Engineer: The target is a DUF458 domain-containing protein from the Parcubacteria group: MYSFKTASGAPCATDDVIREIVAFINAAPEREHRVIIGTDSQEFHDHTADFVTAIVVHRKGNGGRYFWRRIEGGTFHQLRDRIMREVMLSLEVAKVVLERLKKESISSTWSFEIHADVGVNGPTKLLIQEVVGIIRANDFVVHTKPDSYAASKVADRHC

The starting binder is a 125-residue nanobody: DVQLVESGGGLVQPGGSLRLSCAASGFTISSAAMGWFRQAPGKEREFIGAISGSDGSTYYAVSEKGRFTISRDNSKNTLYLQMNSLRPEDTAVYYCAARRSRFGSSEELFPPKYWGQGTLVTVSS

The two are predicted to dock like this:
Amino acid sequence: MYSFKTASGAPCATDDVIREIVAFINAAPEREHRVIIGTDSQEFHDHTADFVTAIVVHRKGNGGRYFWRRIEGGTFHQLRDRIMREVMLSLEVAKVVLERLKKESISSTWSFEIHADVGVNGPTKLLIQEVVGIIRANDFVVHTKPDSYAASKVADRHC
Amino acid sequence: DVQLVESGGGLVQPGGSLRLSCAASGFTISSAAMGWFRQAPGKEREFIGAISGSDGSTYYAVSEKGRFTISRDNSKNTLYLQMNSLRPEDTAVYYCAARRSRFGSSEELFPPKYWGQGTLVTVSS
Repeated sequence: MYSFKTASGAPCATDDVIREIVAFINAAPEREHRVIIGTDSQEFHDHTADFVTAIVVHRKGNGGRYFWRRIEGGTFHQLRDRIMREVMLSLEVAKVVLERLKKESISSTWSFEIHADVGVNGPTKLLIQEVVGIIRANDFVVHTKPDSYAASKVADRHC
Repeated sequence: DVQLVESGGGLVQPGGSLRLSCAASGFTISSAAMGWFRQAPGKEREFIGAISGSDGSTYYAVSEKGRFTISRDNSKNTLYLQMNSLRPEDTAVYYCAARRSRFGSSEELFPPKYWGQGTLVTVSS
């Protein structure tokens, strides 16, 4: 079980997140919905990093809701290790959230995907294929830059 | 002190199977994130997969359509990598890695803190 926060910063357990997502989708069952998991990070001067994992439910053409968790990470001397931590954090949350959502009665079309923030400076081309491979090997749909947005927008708001 | 010792490498024919072991000492593997990596000659070290210390969930990087399976035996404090349908391109030195949890929660593997010495797997006719 993970502890998340709403957009306003109110604490929100995993069960609350699931109930809110289901309620949001079922309030407009005729619309298309996407549930998106992503993690982004901020590296500090001493090579430590903080990570924000976001859970977003997006209604096409009609806004969304989001939930987030920030954790303080360890020391990272290589970009690859920091990006891999982002990927693993997203996979961990995605497995829990998807397992829980599949047990719920959802009356409309919805999809589930992971956004990975790859395409930044450095050896990003090689990282892109590795990141996509890991996410797909764990049975998730993945989007990368420029189509990935969930974690970076949430991290910018809750630094 | 923490040690990771890989074993089970060797020569195997294409299509064969092999199980690698990683014996851990100095910590309890159920309190750590652990994983397997490999490095083929002339290539960068490649992530294969990981297992979470908290609930034993497994994650895989290699898109080998289920050929590799990670498991652990907490009573033997040992991590395993089962490799099936081996191909010549699987030839590499295989490494075990770990990152210990603090306060009973599992940490993510990255960045790995402890590494084994590696065990060579050669897939050749």

Where do they meet?

Analyst: Mainly along target helices, where hydrophobic M84, M88, L89, L91 and I134 lie among charged D81, R85, E92 and K95. The nanobody covers this site with its CDR2 and CDR3 loops and part of its framework. Numbering is sequential along each chain, with no antibody scheme. All structures and effects on binding here are computed predictions, not laboratory measurements.

Engineer: Does the binder attach better after P111A, in CDR3?

Analyst: No, it is predicted to attach far less well. P111 rests against the target's F76 and D81, and with alanine there is no reliable placement of the binder. The proline ring probably supplies both packing and a restraint on the loop.

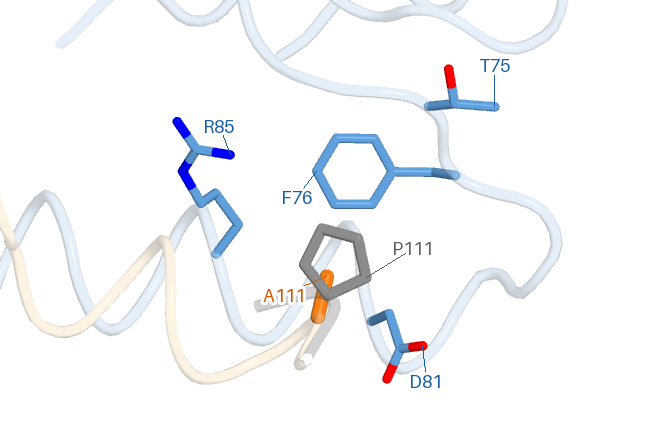
P111A beside target F76 and D81, with the old side chain gray, the new one orange and target residues blue. Only one of the repeated predictions is pictured each time, with dashes for its possible hydrogen bonds; the text goes by what most predictions agree on, which may be fewer bonds.

Engineer: Is E108K, also in CDR3, worth making?

Analyst: Probably not; binding is predicted to fall sharply. E108 forms a salt bridge with target R85 and packs against it and L89, though it also sits near the like-charged E92. The lysine variant has no dependable pose, suggesting that turning attraction to R85 into repulsion outweighs any benefit near E92.

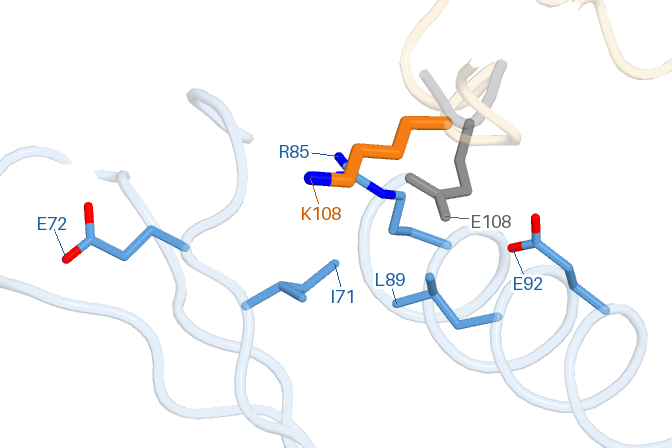
E108K with target R85, L89 and E92.

Engineer: What happens with Y59I, in CDR2?

Analyst: Predicted binding improves, and this variant becomes the template. Tyrosine spans target M88, L91, E92 and K95, while isoleucine keeps just the hydrophobic pair, M88 and L91. Elsewhere, binder R45 and E107 gain backbone hydrogen bonds to target R80 and R85, respectively. E107 also settles against M88, while binder E108 stops packing against R85. A compact aliphatic side chain may let the whole binder seat differently.

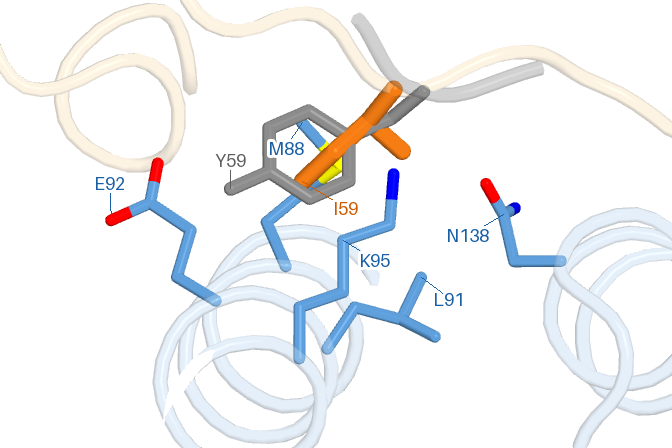
Y59I with target M88, L91, E92 and K95.

Engineer: Is F110V, in CDR3, a gain-of-affinity edit?

Analyst: No, it greatly reduces predicted affinity. F110 lies across target M84, R85 and M88 and makes a backbone hydrogen bond to R85. With valine, the binder cannot be placed confidently. The short branch probably cannot cover the surface that the ring does.

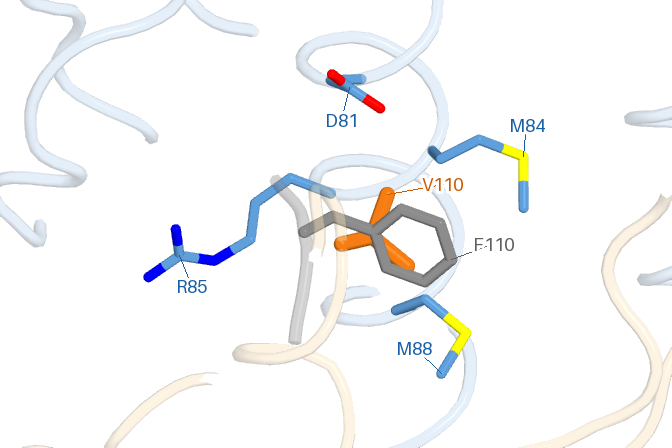
F110V with target M84, R85 and M88.

Engineer: Does I59H make the binder attach better?

Analyst: No, modelled attachment is far weaker. Isoleucine's packing against target M88 and L91 gives way to an uncertain pose. Histidine is smaller than the original tyrosine, so polarity or shape is a likelier problem than bulk.

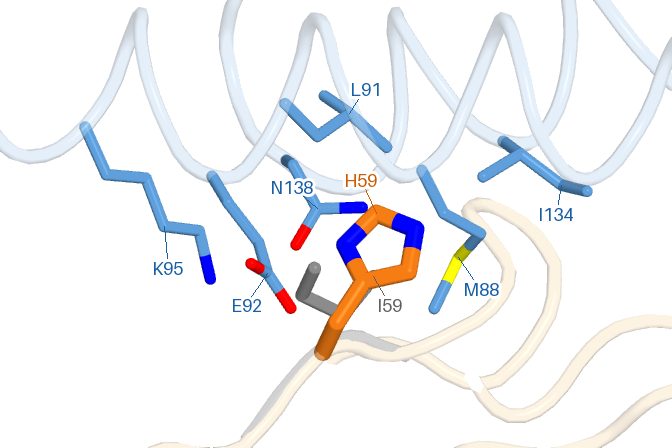
I59H with target M88, L91 and N138.

Engineer: Would S105P, in CDR3, be worthwhile?

Analyst: Probably not; a large loss of binding is predicted. S105 only grazes target E92, yet proline leaves no convincing complex. So little contact cannot explain that, but proline may force an unsuitable bend in the loop.

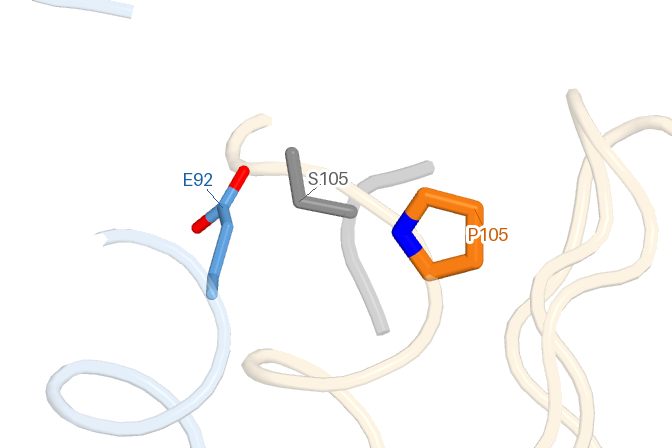
S105P with target E92.

Engineer: What does S106G, next door, do to binding?

Analyst: Binding is predicted to weaken. S106 hydrogen-bonds to target E92, whereas glycine loses that bond and merely brushes target M88. Added loop flexibility may also cost something.

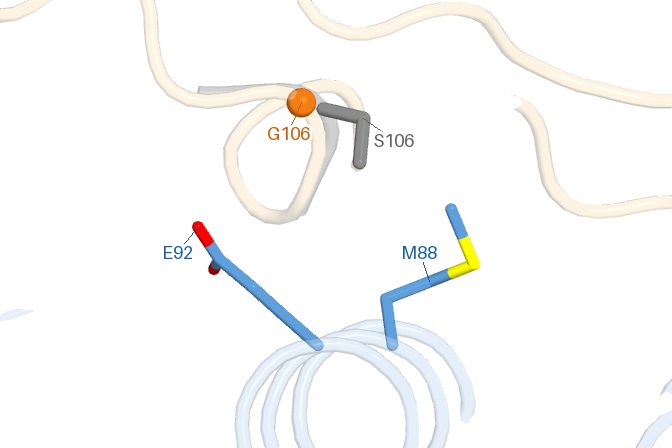
S106G with target M88 and E92.

Engineer: Does T58Q, in CDR2, raise affinity?

Analyst: No, computed affinity is about unchanged, so the template keeps threonine. Both residues make a backbone hydrogen bond to target K95, which may be why the side chain matters little. Binder K65 gains a salt bridge with target D139, without a clear net benefit.

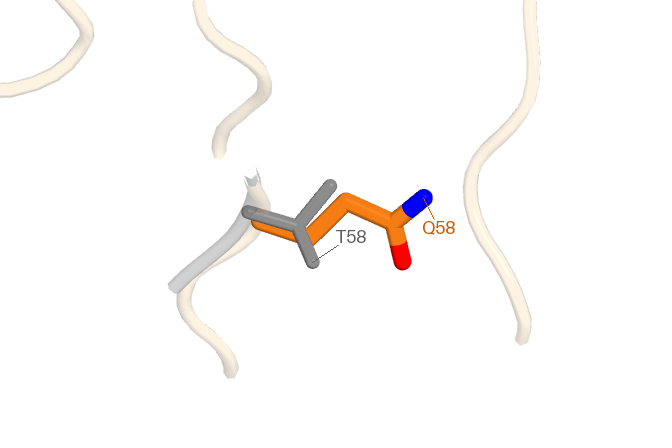
T58Q, with no target residue near enough to be drawn.

Engineer: Does the binder attach better with S106L?

Analyst: Yes, it is predicted to attach better, and S106L joins Y59I in the template. In place of serine's hydrogen bond, leucine makes a backbone hydrogen bond to target E92 and also packs against it. Even glutamate has methylene groups to lean on. Engaging E92 more fully could explain why leucine beats serine and serine beats glycine.

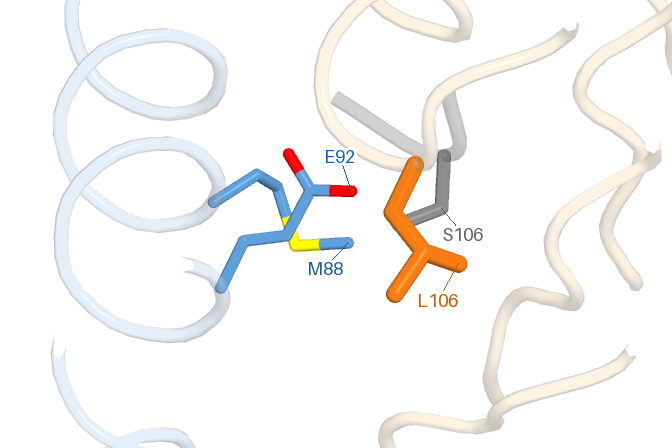
S106L with target M88 and E92.

Engineer: How about F110I? Worth it?

Analyst: Probably not; predicted binding drops steeply. Isoleucine keeps the backbone bond to target R85 and the packing against M84 and R85, and it reaches D81, but it loses M88. Binder F47 also loses target M84, while binder E44 gains a salt bridge with target R80. That charge pair apparently cannot replace the lost methionine packing.

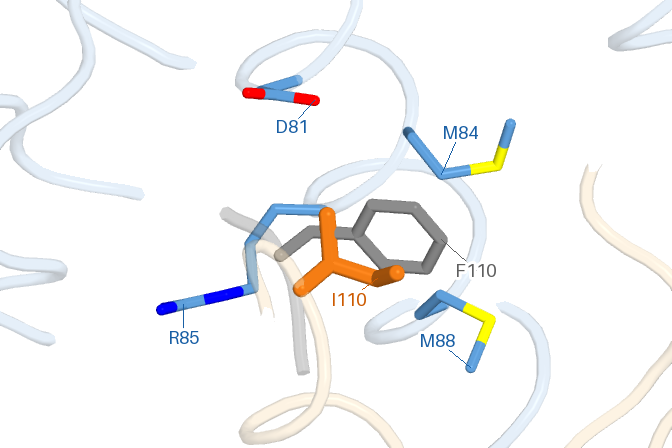
F110I with target D81, M84, R85 and M88.

Engineer: What happens if we go with S105G?

Analyst: Modelled binding gets weaker. Serine and glycine both just skim target E92, so the contacts do not explain it. Since proline also does worse, the loop may tolerate neither extra freedom nor tight restraint here.

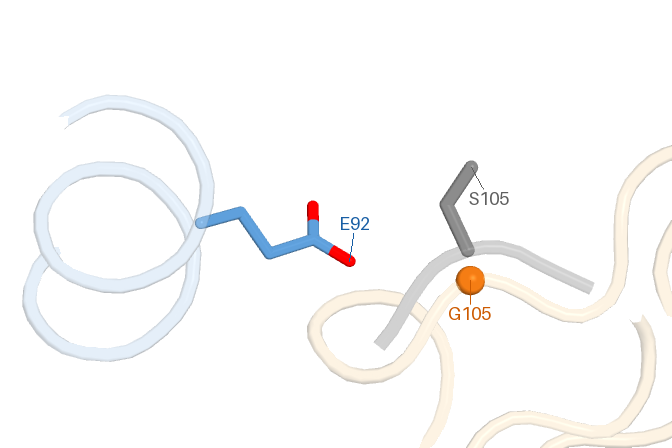
S105G with target E92.

Engineer: Is F110Y a gain for affinity?

Analyst: No, it lowers expected affinity. Tyrosine retains the contacts with target M84, R85 and M88, including the backbone bond, and adds D81. No lost contact accounts for the decline, though partly burying a hydroxyl could. The penalty is milder than with valine or isoleucine, consistent with a preference for an aromatic ring.

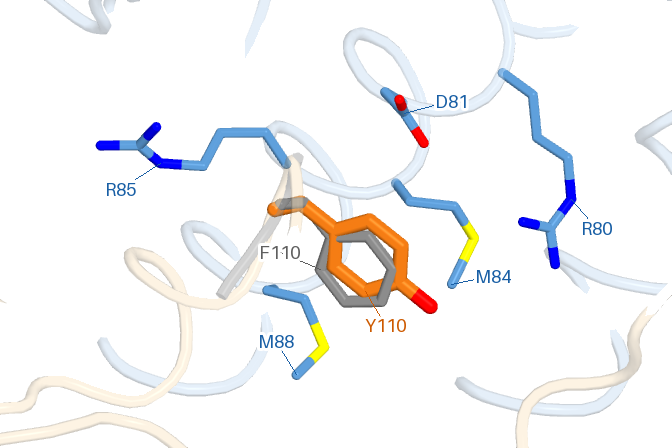
F110Y with target D81, M84, R85 and M88.

Engineer: Does P111D help the binder attach?

Analyst: No, attachment is predicted to be much poorer. Proline's fit against target F76 and D81 is replaced by no trustworthy pose. Aspartate could repel D81, but neutral alanine also does badly, so losing the ring may be enough.

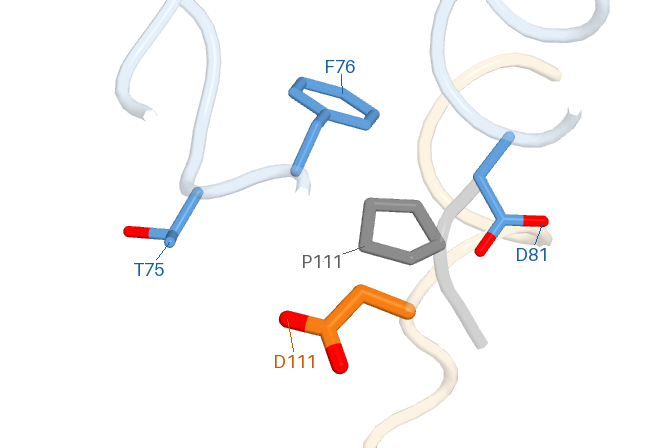
P111D with target T75, F76 and D81.

Engineer: Is S57W, in CDR2, worth including?

Analyst: Not for binding; little change is expected, and the template stays as it is. Serine has no consistent target contact, while tryptophan lies against target L91, E92 and K95. However, binder T58 loses its backbone bond to K95, so gain and loss may cancel.

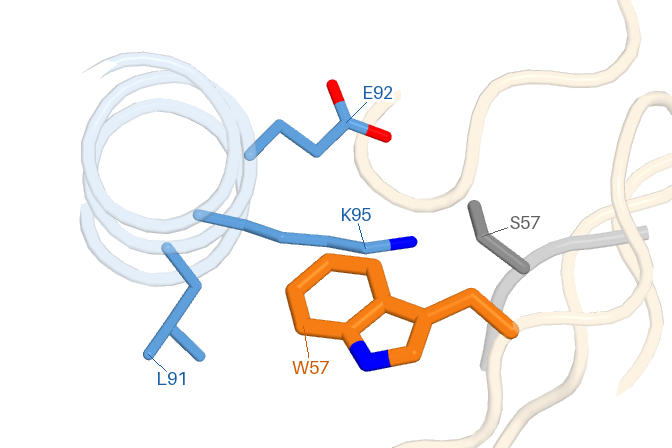
S57W with target L91, E92 and K95.

Engineer: What happens to binding with L109F, in CDR3?

Analyst: It is predicted to improve, and the edit enters the template. Leucine makes no lasting target contact, and phenylalanine only brushes target M88. The benefit may be indirect, since binder E107 gains a hydrogen bond to target Y2 and a salt bridge with target R69. Against that, binder F47 loses target M84 and M88, binder T58 loses its bond to target K95, and binder R99 approaches the like-charged target R85.

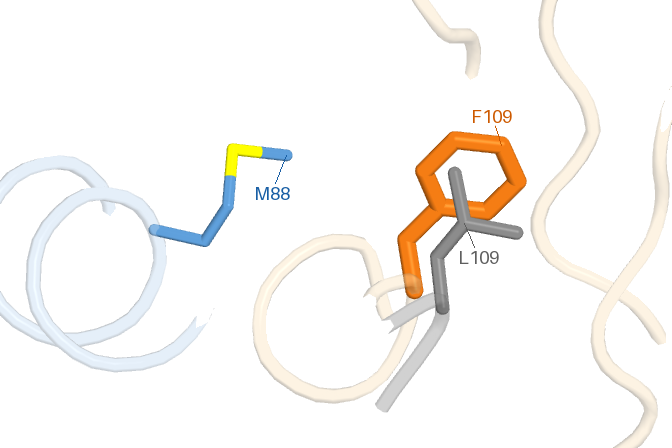
L109F with target M88.

Engineer: Which design is best overall?

Analyst: Y59I/S106L/L109F, which has a confidently modelled interface and far better predicted binding than the start. Its sequence is: DVQLVESGGGLVQPGGSLRLSCAASGFTISSAAMGWFRQAPGKEREFIGAISGSDGSTIYAVSEKGRFTISRDNSKNTLYLQMNSLRPEDTAVYYCAARRSRFGSLEEFFPPKYWGQGTLVTVSS

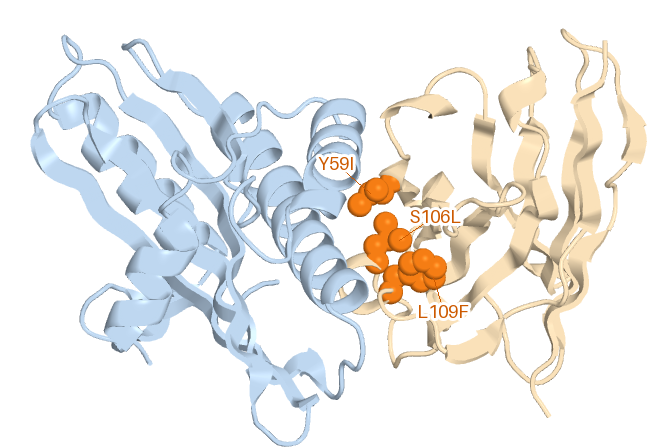
The whole final complex, with the target pale blue, the binder pale orange and the Y59I/S106L/L109F side chains as orange spheres.

Engineer: So what does this target want from a binder?

Analyst: The predictions favor a nonpolar core: phenylalanine at binder position 110 over target M84, R85 and M88, proline at 111 against target F76 and D81, and a compact aliphatic residue at 59 on target M88 and L91. Around it, they favor leucine at 106 beside target E92 and phenylalanine at 109, which accompanies binder E107 reaching target Y2 and R69. Serine at 105 and glutamate at 108 beat the alternatives tried.

They disfavor valine, isoleucine or tyrosine at 110, alanine or aspartate at 111, histidine at 59, lysine at 108, proline at 105, and glycine at 105 or 106. Extra contacts alone, as with S57W, do not guarantee better predicted binding.